# Editing a nanobody against a KTSC domain-containing protein

The surface this nanobody covers on its target, a bacterial KTSC domain-containing protein, combines strands bearing aromatic and charged side chains, an acidic helical stretch and neighbouring loops.

Target sequence: MIVKFKGNSLGYSDLSEDQLYCVIGIEADHFRLLNDSGKPYLYPPEGFDIVDPREPEDWINQFGENGERYSYPGPLNQVGFFEDFFDRKHQQVSMFWRIVNRNLSKAA

Starting nanobody: QVQLQESGGGLVQAGGSLRLSCAASGRTSSLKAMGWFRQAPGKEREFVTAIRWSDGSTNYADSVKGRFTISRDNAKNTAYLQMNSLKPEDTAVYYCAGLRTDVPLNYKFFLYWGQGTQVTVSS

Predicted complex (target, then binder):
Amino acid sequence: MIVKFKGNSLGYSDLSEDQLYCVIGIEADHFRLLNDSGKPYLYPPEGFDIVDPREPEDWINQFGENGERYSYPGPLNQVGFFEDFFDRKHQQVSMFWRIVNRNLSKAA
Amino acid sequence: QVQLQESGGGLVQAGGSLRLSCAASGRTSSLKAMGWFRQAPGKEREFVTAIRWSDGSTNYADSVKGRFTISRDNAKNTAYLQMNSLKPEDTAVYYCAGLRTDVPLNYKFFLYWGQGTQVTVSS
């Protein structure tokens, strides 16, 4: 899934207007993507246009009690994964970048 | 995961005061801020106030400025909402909420939610 950021009037200084971003996953209906600082942050979908709606085949889809969507590759789809990633836990940091590098190698 | 537990709701006369508490447990290092939202019958949930965990800076909705005060006790991982000069329009279910660290600076994504506590202000 590829999205385009609509513009900095939304106040996201870590994104560039009209830049395309690859969606790594979806958490509580929010897009997780690598921002301009290389951080996998969550953003509201209203800030983006979807330019390629095709979803990775390795995403596992889950839904919360109110229908909110959760979609990640299996290794990233564990409770607390991104909390551990931002805490610099070696296993989660290594797994995250392994998945990202695998996806980049497929796109090249 | 973070769990949020609210207490302190109830019935109070207009002009009165009430204090809400919200205790956070679990992986509290995931929290950037704690805050309060409220939802009156037939209305959408609205922001009331939040406090940044690291430095204690606060933000208030205009409708509650000067009447409500948010505070924190870092040792207890607890946020408090002191509500003074209560009005009938403050009647709502009040939800404690936790802000994630993995969002942009100017975006408030409240992922963690308490069950809510009823505040009723009689005229």

All structures and outcomes here are computed predictions, untested by experiment. Each variant is built on the best design so far, called the baseline. Edited residues always belong to the binder, and numbering is sequential along each chain, without an antibody scheme.

## V103Q

Q: Val103 lies in CDR3 of the starting design, which has no reliable pose. Is predicted binding enhanced by V103Q?

A: Yes, enhanced, and this becomes the baseline. Gln103 only grazes target Tyr41 and Leu42, so its contacts do not explain the gain.

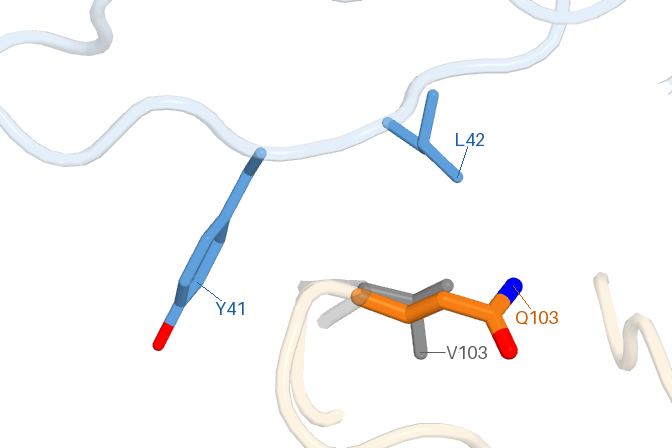
V103Q, with the old side chain gray, the new one orange, and target Tyr41 and Leu42 blue. Here and below, any dashes link polar atoms that lie close in one sampled model; the description keeps to bonds found in a majority of the models.

## R27H and F109D

Q: Arg27 in CDR1 forms salt bridges with target Asp84 and Asp87, while Phe109 in CDR3 rests against target Tyr12 and Pro44. Does R27H with F109D represent a predicted improvement?

A: No, a large regression, with no reliable pose. Lost charge pairing and lost aromatic packing could both contribute.

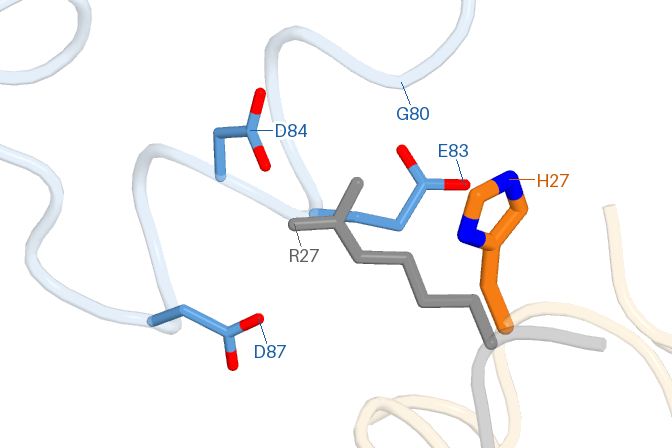
R27H laid onto the baseline pose, near target Glu83, Asp84 and Asp87.

## P104Q and F109I

Q: In CDR3, Pro104 lies against target Tyr12 and Tyr43, and Phe109 against target Tyr12 and Pro44. Do P104Q and F109I weaken the modelled interaction?

A: Yes, they weaken it, and the pose becomes uncertain. Removing both rings may loosen the fit around target Tyr12.

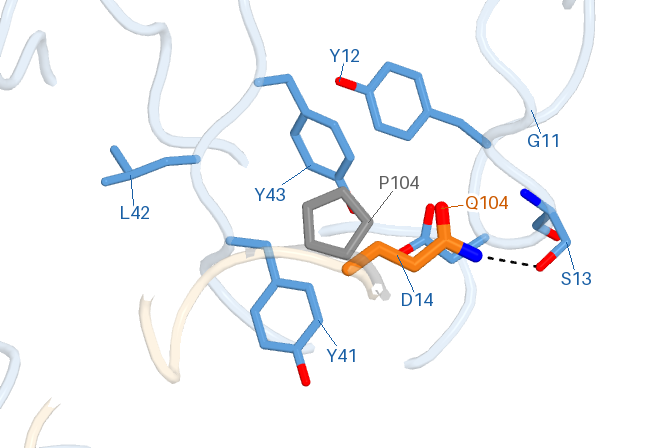
P104Q near target Tyr12, Tyr41 and Tyr43.

## T101N and L111K

Q: In CDR3, Thr101 brushes target Tyr41 and Phe86, and Leu111 leans on target His30. Statement: T101N with L111K would impair predicted recognition. True?

A: True, severely, leaving no dependable pose. Lysine may suit the leucine's packing site poorly, though neither edit is isolated.

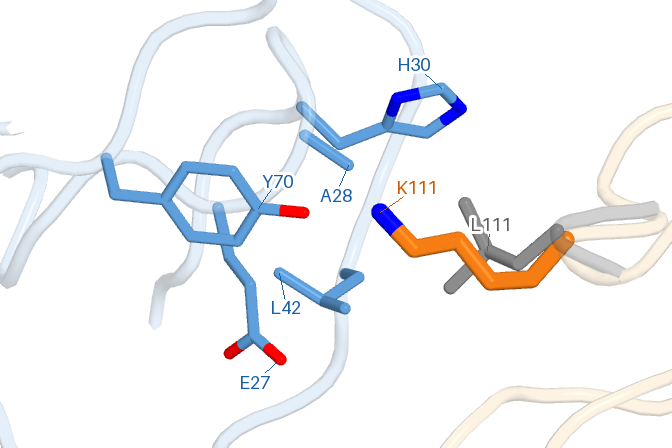
L111K laid onto the baseline pose, near target Glu27, Ala28 and His30.

## F109D

Q: Binder Phe109 contacts target Tyr12 and Pro44. Would swapping the baseline for the F109D variant improve predicted binding?

A: No, a major setback, with no settled placement. In this baseline, aspartate apparently cannot make up for the ring's packing.

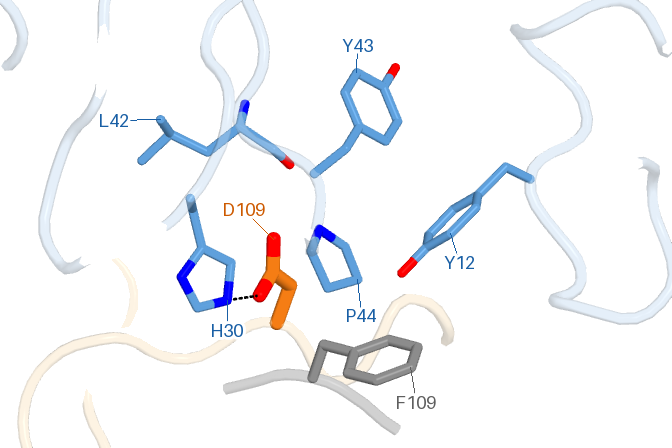
F109D near target Tyr12, His30 and Pro44.

## R27H and F109M

Q: Binder Arg27 pairs with target Asp84 and Asp87, and binder Phe109 meets target Tyr12 and Pro44. Is predicted binding enhanced by R27H with F109M?

A: No, greatly diminished, and the pose is unresolved. Methionine keeps position 109 hydrophobic, which casts suspicion on the lost arginine, but either edit could be responsible.

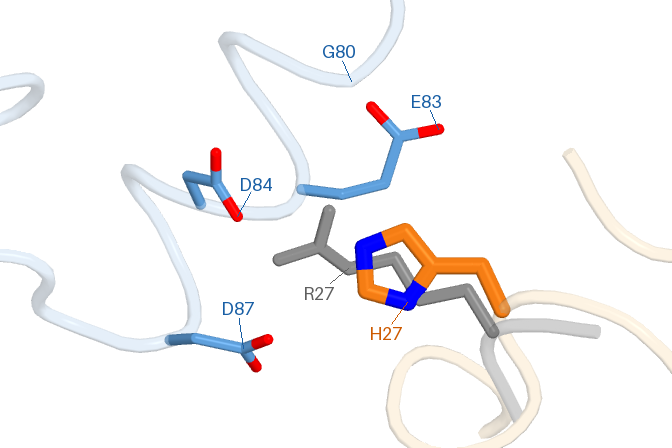
R27H overlaid on the baseline pose, beside target Glu83, Asp84 and Asp87.

## R27Q and N106Q

Q: Binder Arg27 bridges to the target's acidic helix. Asn106 in CDR3 hydrogen-bonds to the backbone of target Leu10 and touches target Tyr12. Does R27Q with N106Q represent a predicted improvement?

A: No, a steep regression, without a trustworthy pose. Glutamine lacks the charge for salt bridges at 27 and may be too long for the hydrogen bond at 106.

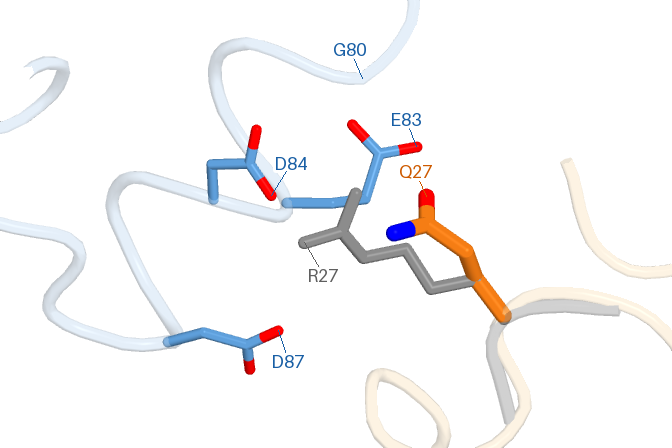
R27Q laid onto the baseline pose, near target Glu83, Asp84 and Asp87.

## K32R

Q: Lys32 in CDR1 grazes target Tyr41. Does K32R weaken the modelled interaction?

A: No, it is essentially unaffected, and the baseline stays. Arginine keeps the same charge and marginal contact, probably why little changes.

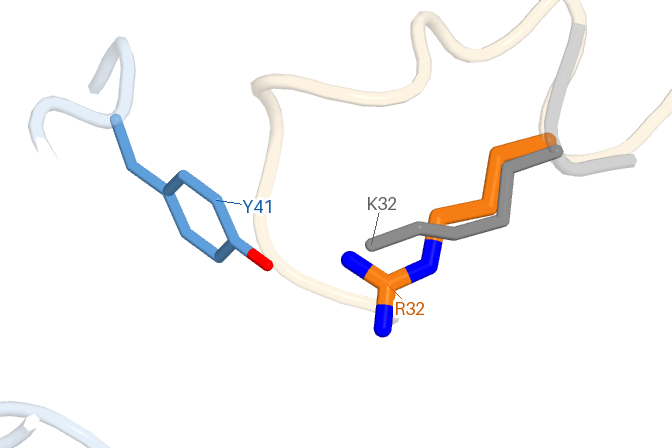
K32R beside target Tyr41.

## R100G and N106D

Q: Arg100 in CDR3 forms a salt bridge with target Glu27, close to the like charge of target Arg32. Binder Asn106 contacts target Leu10 and Tyr12. Statement: R100G with N106D would impair predicted recognition. True?

A: True, greatly, and no reliable pose remains. Glycine removes the salt bridge, and aspartate's side chain cannot donate a hydrogen bond as asparagine's can. Either loss might matter.

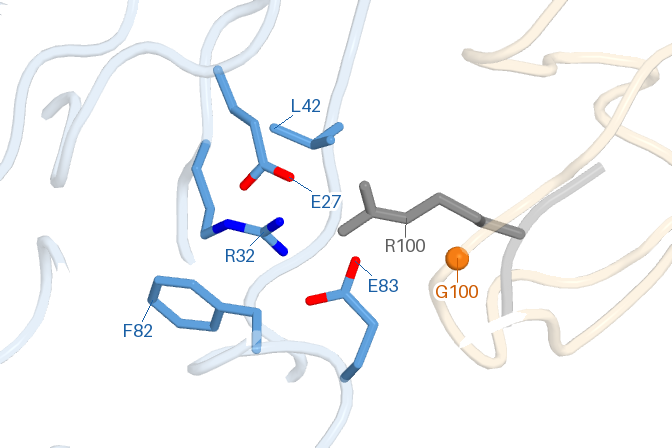
R100G near target Glu27 and Arg32.

## T101N and F109D

Q: Binder Thr101 skims target Tyr41 and Phe86, and binder Phe109 sits against target Tyr12 and Pro44. Would adopting T101N with F109D improve predicted binding?

A: Yes, a large improvement, and both edits enter the baseline. Asp109 hydrogen-bonds to target His30 and nestles against it and target Pro44, while Asn101 keeps the same light contacts. F109D alone is harmful on the same baseline, so its success here depends on T101N. Asparagine may reshape the loop to bring aspartate to the histidine, though its own contacts do not show how.

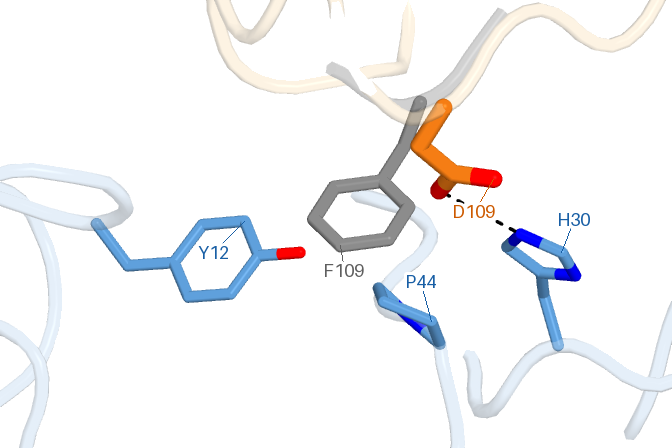
F109D beside target Tyr12, His30 and Pro44.

## S29N and D109I

Q: Ser29 in CDR1 brushes target Asp87, and binder Asp109 hydrogen-bonds to target His30. Is predicted binding enhanced by S29N with D109I?

A: No, sharply diminished. Asn29 keeps the light touch, but Ile109 meets only target Pro44, and binder Arg27 loses a hydrogen bond to the backbone of target Glu83. The missing hydrogen bonds plausibly contribute.

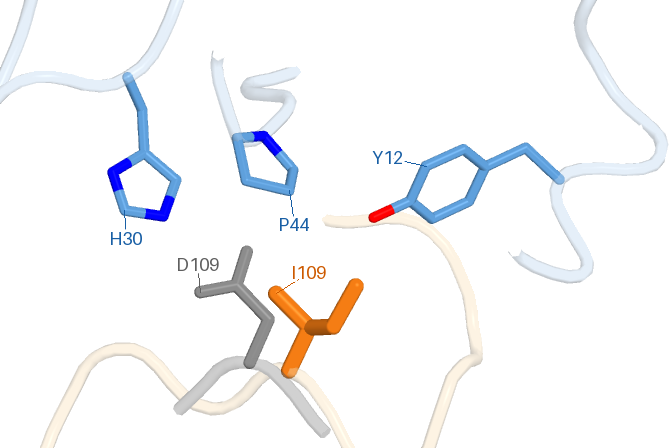
D109I near target Tyr12, His30 and Pro44.

## P104Y and D109E

Q: Binder Pro104 contacts target Tyr12 and Tyr43, and binder Asp109 contacts target His30 and Pro44. Does P104Y with D109E represent a predicted improvement?

A: No, neither better nor worse, so the baseline stays. Tyr104 lies along target Gly11 through Asp14 and hydrogen-bonds to target Ser13, and binder Asn106 gains a bond to the backbone of target Gly11. Glu109 retains only target Pro44. Gains and losses may cancel.

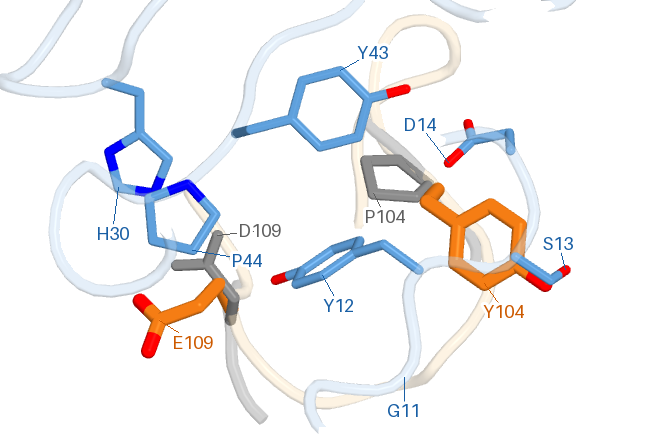
P104Y and D109E near target Tyr12, Ser13, His30 and Pro44.

## Q103M and L111H

Q: Binder Gln103 skims target Tyr41 and Leu42, and binder Leu111 rests on target His30. Do Q103M and L111H weaken the modelled interaction?

A: Yes, greatly, leaving the pose uncertain. Position 103 may prefer a polar side chain to methionine or valine, or 111 may need leucine's hydrophobic shape.

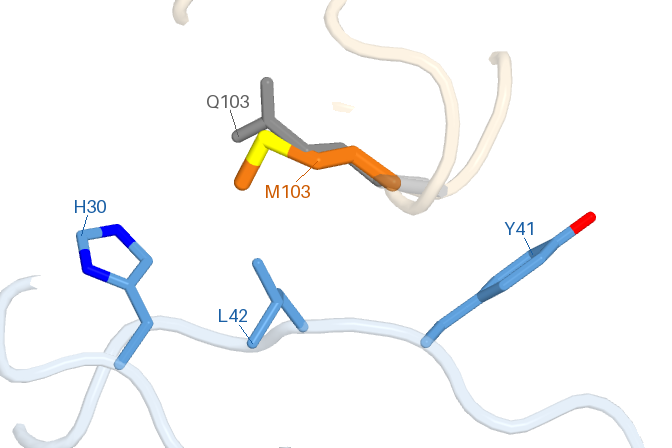
Q103M near target His30, Tyr41 and Leu42.

## K32R and R52N

Q: Binder Lys32 grazes target Tyr41, while Arg52 in CDR2 has no consistent target contact. Statement: K32R with R52N would impair predicted recognition. True?

A: Not true; it improves, and both edits join the baseline. Binder Arg32 still grazes target Tyr41 and Asn52 finds no steady partner, so contacts offer no explanation. K32R alone is neutral on an earlier baseline, which points tentatively to R52N or the combination.

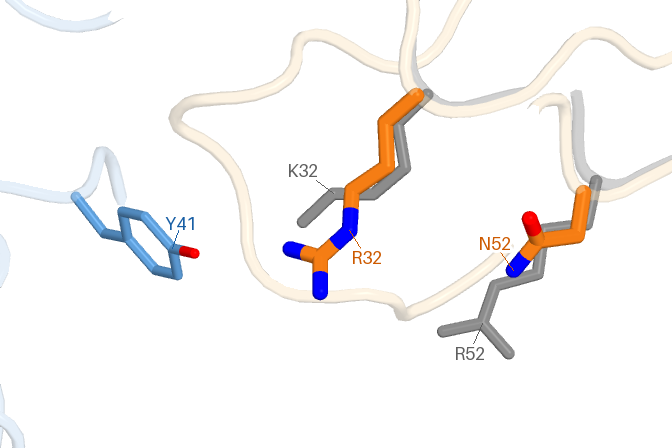
K32R and R52N, with target Tyr41.

## R27W and Y112F

Q: Binder Arg27 pairs with target Asp84 and Asp87, and Tyr112 in CDR3 brushes target Glu83. Would adopting R27W with Y112F improve predicted binding?

A: No, a major setback. Trp27 lies against target Glu83 and Phe86 and hydrogen-bonds to target Asp87, while Phe112 makes no lasting contact. Bulk probably cannot replace positive charge on this acidic patch, although Y112F may contribute.

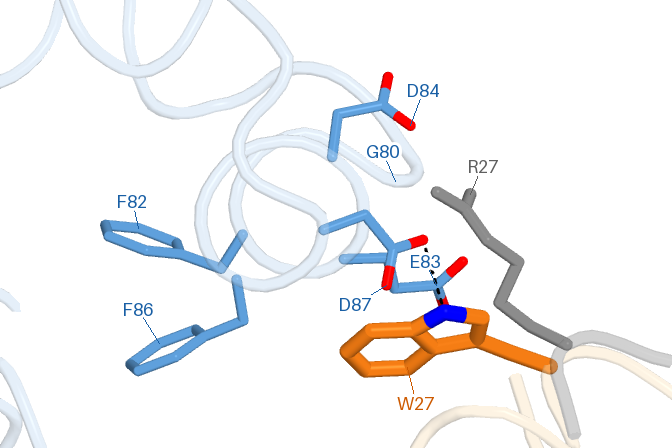
R27W near target Glu83, Asp84, Phe86 and Asp87.

## R27G and D102L

Q: Binder Arg27 engages the target's acidic helix. Asp102 in CDR3 forms a salt bridge with target Arg32 despite nearby target Glu27, shares a backbone hydrogen bond with target Leu42, and touches target Phe86. Is predicted binding enhanced by R27G with D102L?

A: No, heavily diminished, with no dependable pose. Losing salt bridges at both positions is a plausible cause.

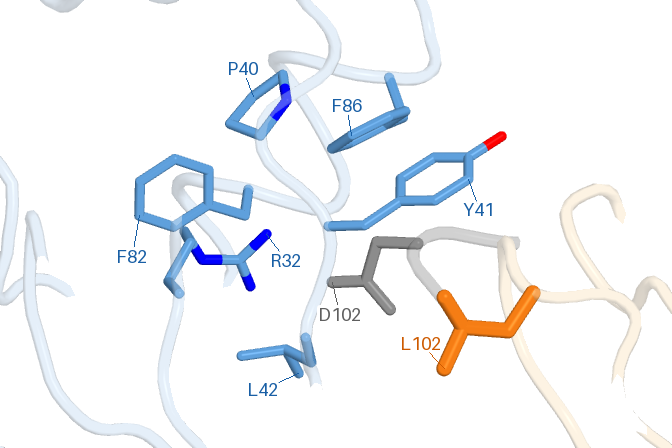
D102L laid onto the baseline pose, near target Arg32, Leu42 and Phe86.

## D102L

Q: Binder Asp102 pairs with target Arg32 and lies against target Leu42 and Phe86. Does D102L alone represent a predicted improvement?

A: No, a large regression; this edit suffices to unsettle the pose. Despite its hydrophobic neighbours, the position appears to need a charge partner for target Arg32.

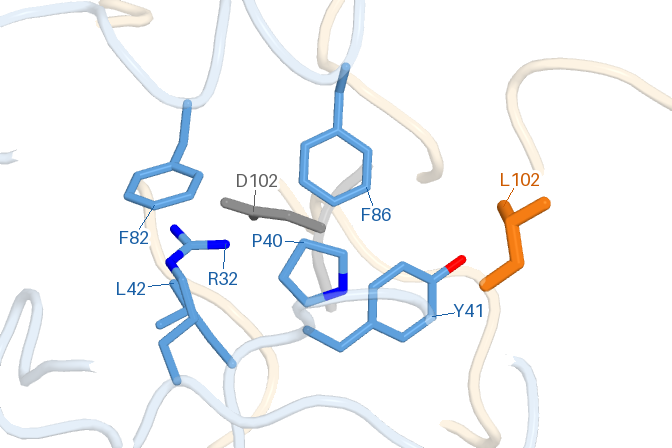
D102L overlaid on the baseline pose, beside target Arg32, Leu42 and Phe86.

## The resulting design

The best design carries K32R, R52N, T101N, V103Q and F109D. It is predicted to bind far better than the start, with a confidently modelled interface.

Final sequence: QVQLQESGGGLVQAGGSLRLSCAASGRTSSLRAMGWFRQAPGKEREFVTAINWSDGSTNYADSVKGRFTISRDNAKNTAYLQMNSLKPEDTAVYYCAGLRNDQPLNYKDFLYWGQGTQVTVSS

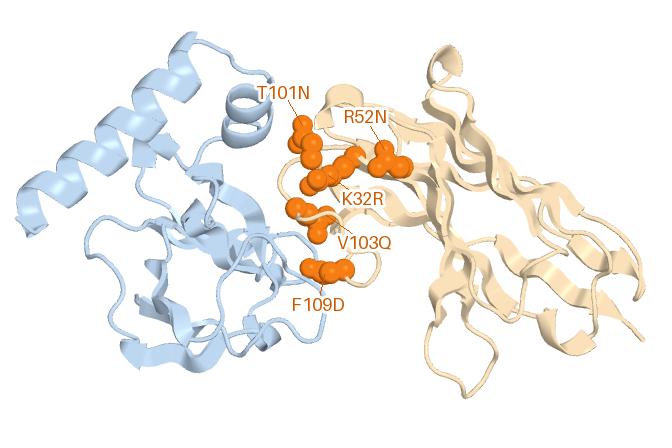
The final complex, with the target pale blue, the binder pale orange and side chains that differ from the start as orange spheres.

The predictions favor a binder that matches the target's charges: arginine at 27 for target Asp84 and Asp87, arginine at 100 for target Glu27, and aspartate at 102 for target Arg32. Of these, only 102 is tested alone. They also favor aspartate at 109 for target His30, provided asparagine accompanies it at 101.

Around these positions, the favored binder sets Pro104 against target Tyr12, Tyr41 and Tyr43, bonds Asn106 to the backbone of target Leu10, and rests Leu111 on target His30. Tyrosine at 104 is tolerated alongside glutamate at 109. Binder Gln103 and the binder's Arg32 and Asn52 pair help despite scant contact.

The predictions argue against removing the salt-bridging charges, placing lysine or histidine at 111, or introducing Asp109 without Asn101, although much of that evidence comes from paired edits.